The target is an immunoglobulin V-set domain-containing protein from Oryzias latipes.

Target sequence: SSFAFLYEINIEGFEGEQTSFLCSHKLASSRKKYFCKDPCNKDEDILATVVPGGRTVKGRLSLKDFGDGVFSVTFNPLQLSDTHLYYCAVERLGFVTYTSVDIRVQKGAWIIISSYYDLSYSVIYVLINWRENQLL

Starting nanobody, numbered sequentially along the chain: QVQLQESGGGLVQAGGSLRLSCAASGSILSIYVTGWYRQAPGKQRELLASIFADDRPYYADSVKDRFTISRDNAKNTVYLQINSLKPEDTAVYYCNSWAQTYSGGPTDYWGQGTQVTVSS

Structure prediction before any mutation:
């Protein structure tokens, strides 16, 4: 629990579905928190910001701060274009701390039905529904 | 599909106490966080306390040492004990659970609220 690798979050989700996960940072109860797109070095990379105890909605993306350094990030719905590397970020005095979030979005289950009727082959794609239920 | 029902509000004299209850029902897979909020007329809704799935509590500085959050898992009920009440605590109190049903990912569920009125 003391290594930075415990803060790396991997999300697999399906196009058209809601996907949510939690970010948790120690000593961050009173701090401003945000979610940004890699490389997260310009204001335009910041997708949404949340204040302690607050909630922010930006289109399909929402952030909710539950206190104690814990906030949720929700995409509703998830789109293929959301596949990217992101960061959960906490403003500190003089620096920012980051947790990386790798999001990969796949097409939905109707693709499997289409693949069953391919003329040359019967192909069964088992798409694993990925639900993020991590508590940090 | 998840329903939250608050109870326990009412009129109380300054210095008094109340215990608010938030009972959860429905097709619940997991409740990850339950929080108590309040909203006074003309003000924004504010987070007072949260309780996480591992029973760890959080308290806002404004209510620290006066309020206690707790949970009874057998009843799917979260309590907020509110002590040493002041007139400025007068507000509608709401519970919120970030919870998951069997049909989707986690989302917010809100109760209808319970009024707390503190007379001087």
């Amino acid at each position: 629990s003391s290594f930075a690798f415990l803060y790396e979050i991997n999300i697999e989700g399906f196009e058209g579905e809601q996907t949510s996960f939690l970010c948790s940072h120690k000593l961050a109860s009173s701090r401003k928190k945000y979610f940004c797109k890699d490389p997260c070095n310009k204001d335009e990379d910041i997708l949404a910001t949340v204040v302690p105890g607050g909630r922010t909605v930006k289109g399909r993306l929402s952030l909710k701060d539950f206190g104690d350094g814990v906030f949720s990030v929700t995409f509703n719905p998830l789109q293929l274009s959301d596949t990217h590397l992101y960061y959960c970020a906490v403003e500190r005095l003089g620096f920012v701390t980051y947790t990386s979030v790798d999001i990969r979005v796949q097409k939905g289950a109707w693709i499997i039905i289409s693949s069953y009727y391919d003329l040359s082959y019967s192909v069964i794609y088992v798409l694993i529904n990925w639900r993020e239920n991590q508590l940090l | 599909q998840v329903q939250l029902q608050e109870s326990g509000g009412g009129l109380v004299q300054a210095g008094g106490s109340l215990r608010l209850s938030c009972a959860a029902s429905g097709s619940i897979l997991s409740i990850y966080v339950t929080g108590w909020y309040r909203q006074a007329p003309g003000k924004q809704r504010e987070l007072l306390a949260s309780i996480f799935a591992d029973d760890r509590p959080y308290y806002a500085d404004s209510v620290k040492d006066r309020f206690t959050i707790s949970r009874d898992n057998a009843k799917n009920t979260v309590y907020l004990q509110i002590n040493s009440l002041k007139p400025e605590d007068t507000a509608v109190y709401y519970c919120n659970s970030w919870a998951q049903t069997y049909s989707g990912g986690p989302t917010d569920y809100w109760g209808q609220g319970t009024q707390v009125t503190v007379s001087s």

All structures and changes in binding described here come from computation, not measurement.

## Variant 1

What does P106->N/T107->H do in the nanobody's CDR3?

Result: The modelled interface improves. N106 keeps hydrogen bonds to target Q18 and S20 and now rests against S20. H107 hydrogen-bonds to Q18, which threonine only grazed, and binder W98 gains a hydrogen bond to S20. This polar patch seems to suit the new side chains, though their contributions are not separated here. Both enter the parent sequence, on which the next variants build.

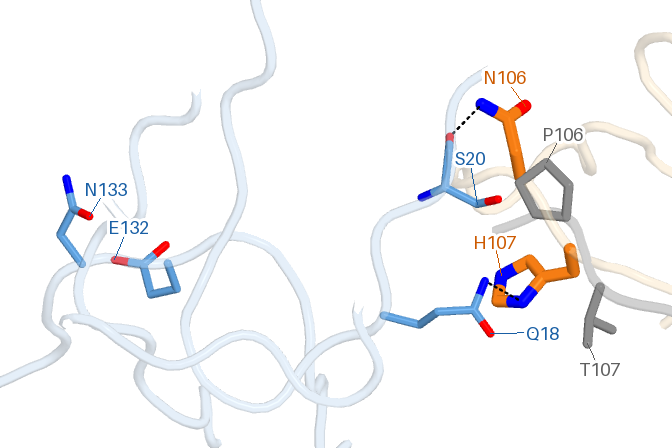
P106->N/T107->H beside target Q18 and S20, with old side chains gray, new ones orange and target residues blue. These views use one predicted model apiece and draw its polar contacts as dashes; the text goes by what most predictions agree on, which may be fewer bonds.

## Variant 2

How does Y32->R/Y58->W, spanning CDR1 and CDR2, fare?

Result: It ranks far worse. In the parent, Y32 brushes target L22 and Y58 lies against target G67 and D68. The variant cannot be placed reliably on the target, and neither replacement can be singled out.

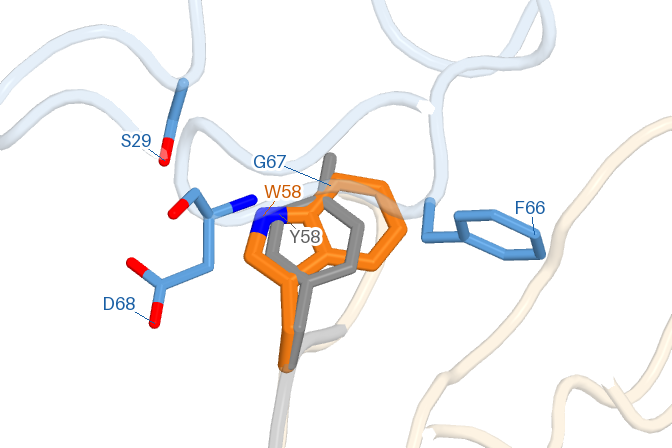
Y58->W overlaid on the parent's pose, near target G67 and D68.

## Variant 3

What follows from D108->I in CDR3?

Result: The calculation strongly disfavors it. D108 forms a salt bridge with target K64, which isoleucine cannot do. Losing that charge pair may be why no dependable complex emerges.

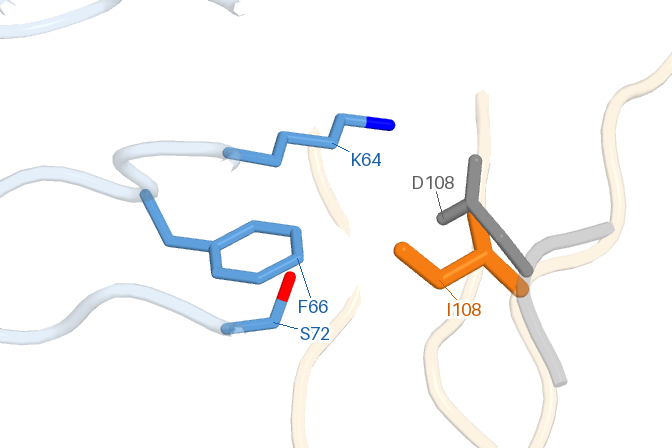
D108->I overlaid on the parent's pose, near target K64.

## Variant 4

How does W98->F/Y102->R in CDR3 compare?

Result: The pair is predicted to be tolerated, ranking about level, and is not kept. F98 touches the same target residues as tryptophan (S20, F21, L22, F66 and S72) but loses the hydrogen bond to S20. Position 102 has no consistent contact either way. A smaller ring apparently covers this patch adequately.

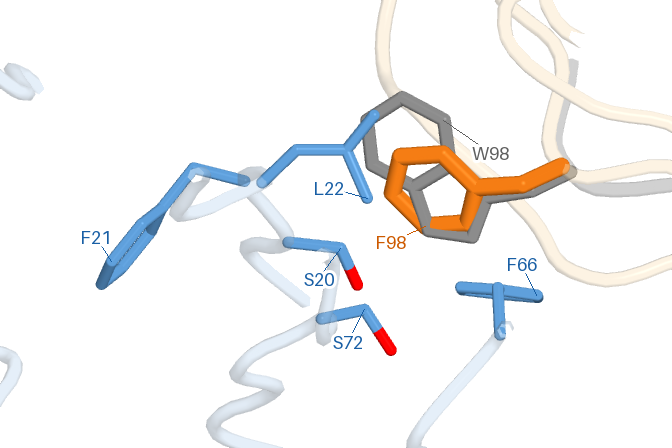
W98->F among target S20, F21, L22, F66 and S72.

## Variant 5

What happens with H107->G in CDR3?

Result: The modelled interface deteriorates sharply. Histidine lies against target Q18 and hydrogen-bonds to it, whereas glycine only skims Q18 and S20. Binder F52 and W98 lose touch with target F66 and S72 respectively, although binder W110 reaches target K64. The missing side chain and a looser loop may both contribute.

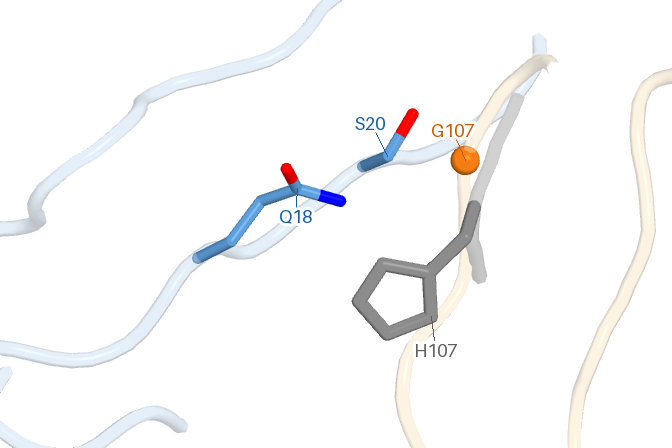
H107->G beside target Q18 and S20.

## Variant 6

Does the neighboring replacement N106->T make a difference?

Result: It is inferior by the score. Threonine keeps the backbone hydrogen bond to target Q18 but loses asparagine's contacts with S20. Binder W98 also gives up its hydrogen bond to S20 and its contact with target F21. A new salt bridge from binder D108 to target R55 apparently does not compensate.

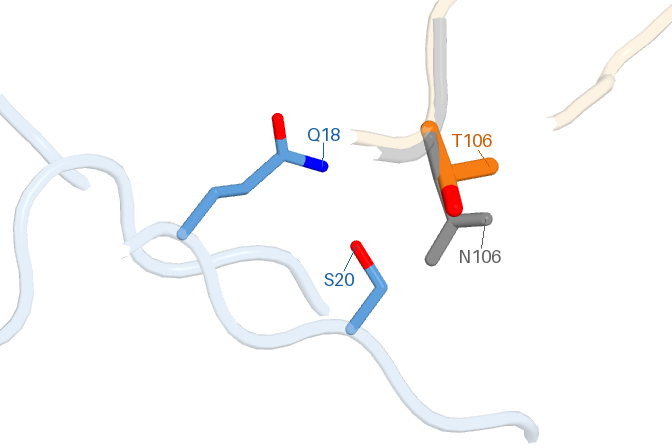
N106->T near target Q18 and S20, with the parent overlaid on the variant's pose.

## Variant 7

Where does R56->Y in CDR2 rank?

Result: It ranks worse than the parent sequence. Tyrosine still touches target D68 but cannot reproduce arginine's salt bridge, suggesting that positive charge matters here.

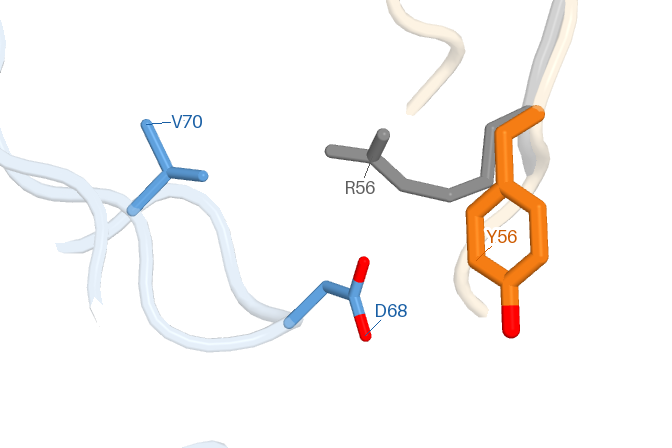
R56->Y beside target D68 and V70.

## Variant 8

What is the effect of Y58->R in CDR2?

Result: It is predicted to be very damaging. The tyrosine lay against target G67 and D68, and with arginine no convincing binding arrangement is found. Its flat ring may fit the backbone around G67 better than a flexible charged chain, despite the nearby aspartate.

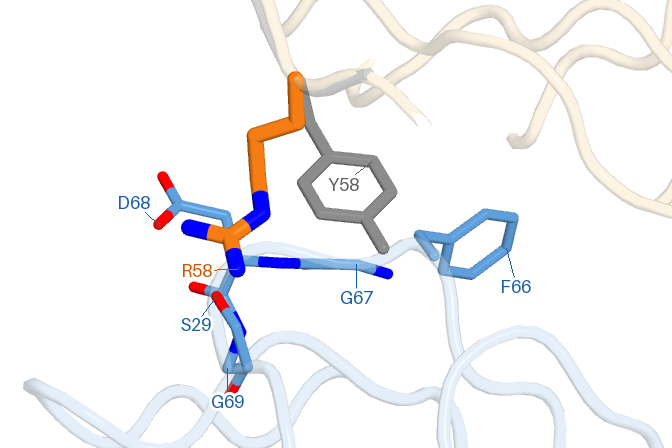
Y58->R overlaid on the parent's pose, near target G67 and D68.

## Variant 9

How does the calculation treat F52->Y in CDR2?

Result: This variant is strongly disfavored. F52 sits against target F66, D68 and V70, and adding a hydroxyl leaves the nanobody's placement uncertain. The partly hydrophobic site may lack room or a partner for that group.

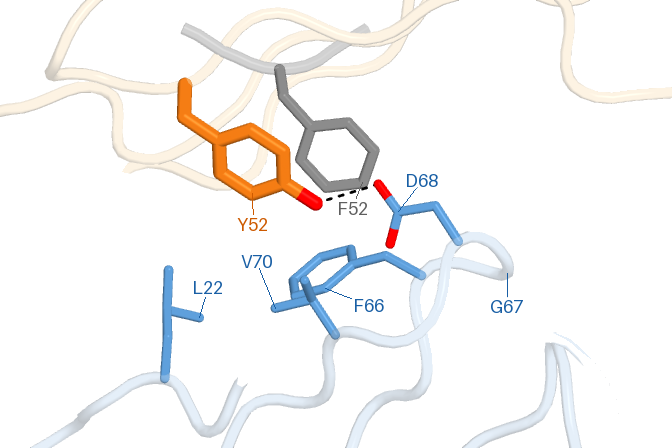
F52->Y near target F66, D68 and V70.

## Variant 10

What comes of S50->A in CDR2?

Result: It is far inferior by the score. Alanine lacks the hydroxyl that bonds to the backbone of target F66, and no reliable complex is obtained. That hydrogen bond plausibly aligns CDR2 with the target strand.

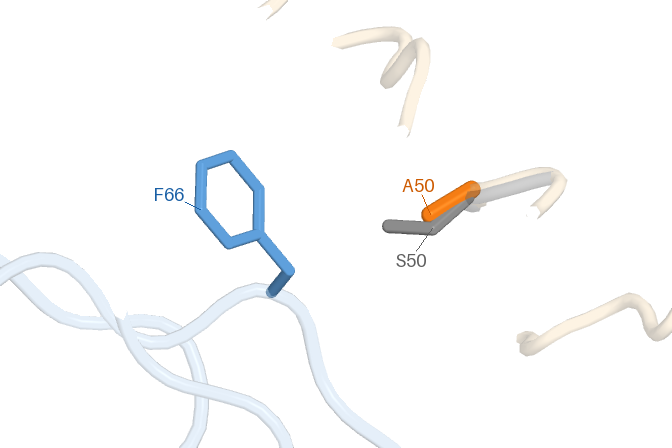
S50->A overlaid on the parent's pose, beside target F66.

## Variant 11

What if the replacement is F52->R?

Result: The modelled interface deteriorates greatly. Arginine keeps contact with target D68 and V70, adding a salt bridge to D68 and a hydrogen bond to its backbone, but loses target F66. Elsewhere, binder N106 gains a hydrogen bond to target Q18, and binder W98 parts from target S72. The polar gains seem a poor exchange for aromatic packing.

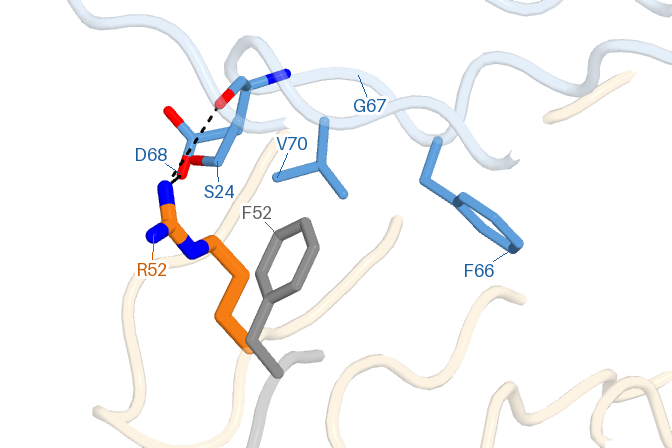
F52->R near target F66, D68 and V70.

## Variant 12

How does the CDR2 combination F52->M/R56->Y perform?

Result: It ranks far worse. The ring against target F66 and the charge paired with target D68 are both removed, and the new contacts cannot be established. Since R56->Y alone costs less, methionine probably adds to the damage.

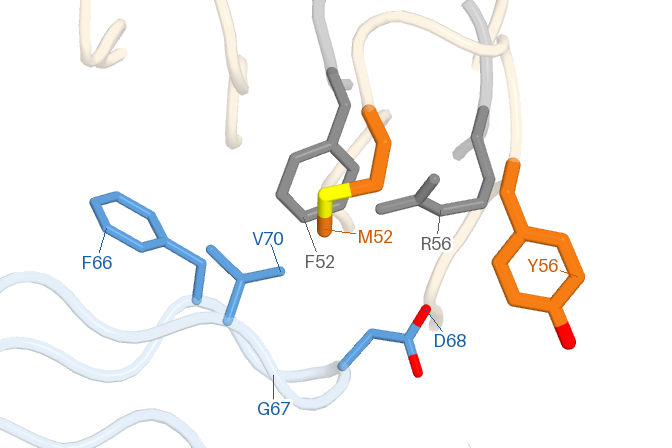
F52->M/R56->Y near target F66, D68 and V70.

## Variant 13

What about F52->I?

Result: Isoleucine is predicted to be highly damaging. No trustworthy arrangement replaces phenylalanine's contacts with target F66, D68 and V70. Taken with tyrosine, arginine and methionine, this suggests that the site needs a flat, wholly nonpolar ring.

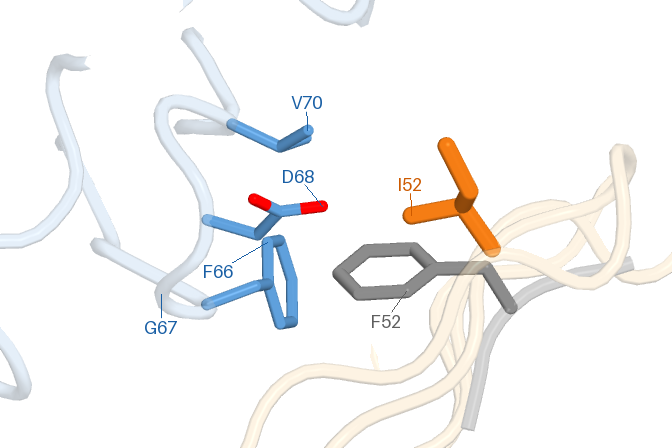
F52->I near target F66, D68 and V70.

## Variant 14

Does S30->N in CDR1 change the ranking?

Result: It is superior by the score and joins the parent sequence. Neither serine nor asparagine touches the target consistently, so the contacts do not explain the gain.

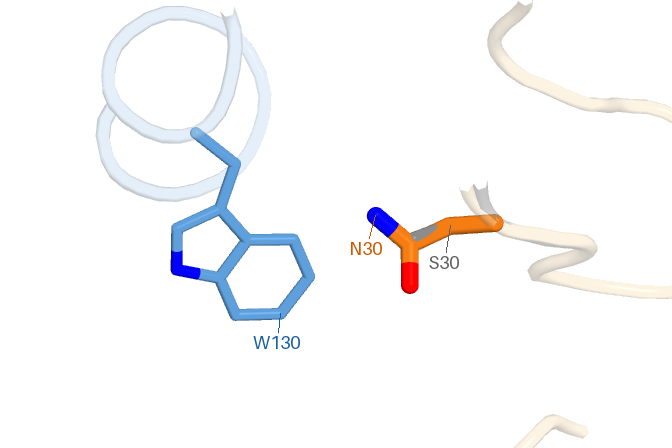
S30->N and target W130, with the parent overlaid on the variant's pose.

## Variant 15

How does V33->F in CDR1 turn out?

Result: The calculation disfavors it heavily. Valine touches target F66, while phenylalanine also reaches K64, and the nanobody shifts. Binder Y32, Y58 and W98 gain contacts, but binder L47 leaves F66, F52 leaves target V70, and W98 loses its hydrogen bond to target S20. The extra bulk probably displaces a better fit.

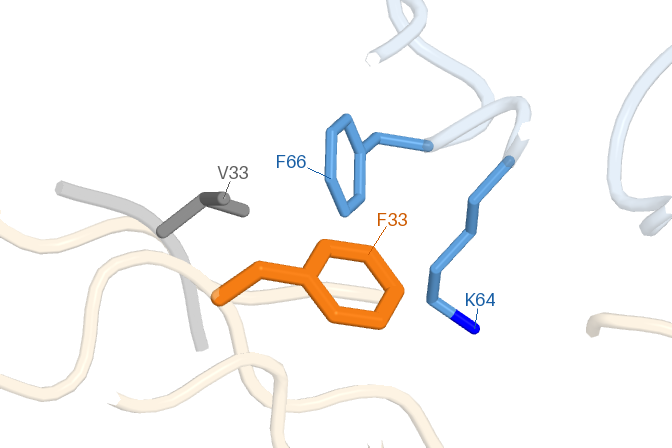
V33->F beside target K64 and F66.

## Variant 16

What does G105->K do in CDR3?

Result: The ranking is essentially unchanged, and the parent sequence keeps glycine. Lysine forms a salt bridge with target E17 where glycine had no lasting contact. A charge pair at the edge of an interface may add little because water competes for both partners.

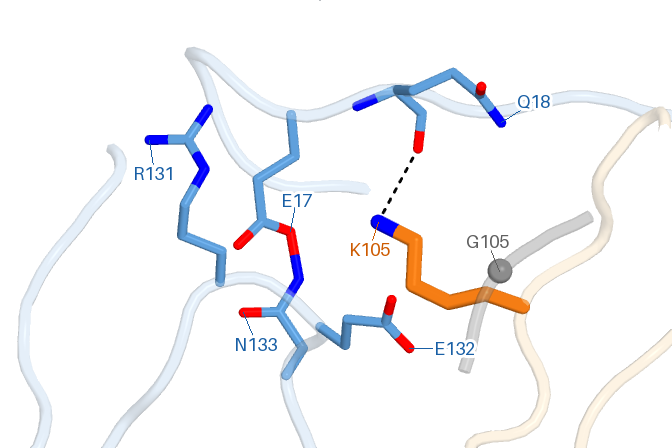
G105->K near target E17 and Q18.

## Variant 17

How does W98->Y in CDR3 fare?

Result: It is predicted to be advantageous and is kept. Tyrosine preserves the hydrogen bond to target S20 and the packing against S20, L22, F66 and S72. At target F21, packing gives way to a hydrogen bond with the backbone. Since the variant containing F98 only ranked level, the hydroxyl is a plausible source of the gain.

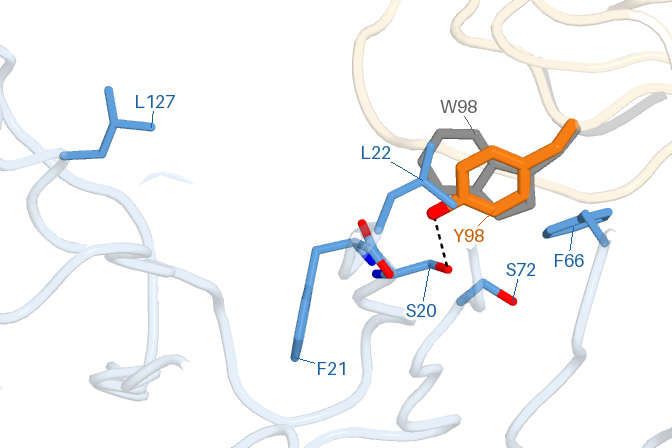
W98->Y among target S20, F21, L22, F66 and S72.

## Which design ranks best overall?

The nanobody carrying S30->N/W98->Y/P106->N/T107->H ranks far better than the start, and its interface is predicted with confidence.

Final sequence: QVQLQESGGGLVQAGGSLRLSCAASGSILNIYVTGWYRQAPGKQRELLASIFADDRPYYADSVKDRFTISRDNAKNTVYLQINSLKPEDTAVYYCNSYAQTYSGGNHDYWGQGTQVTVSS

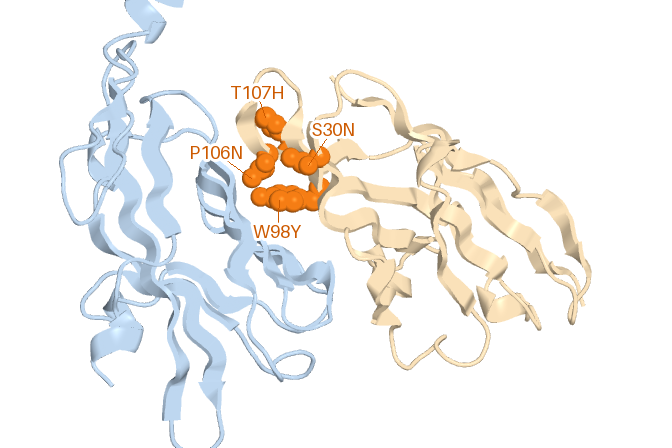
The final complex, with the target pale blue, the nanobody pale orange and side chains that differ from the start as orange spheres.

## What does this target want from a binder?

The predictions favor a close fit around target F66, supplied by binder V33, framework L47, F52 and Y98, with the S50 hydroxyl bonding to its backbone. Phenylalanine is preferred at 52, and at 98 a ring that also hydrogen-bonds to target S20 and F21. Binder Y58 covers target G67 and D68.

Around this core, they favor opposite charges, with binder R56 facing target D68 and binder D108 facing target K64. Polar N106 and H107 suit target Q18 and S20, while binder N30 is favored for no evident reason.

They argue against extra bulk at 33, the tested substitutes for F52, arginine at 58, threonine at 106, and removing the charges at 56 and 108 or the hydrogen-bonding groups at 50 and 107. A new salt bridge does not by itself ensure better predicted binding.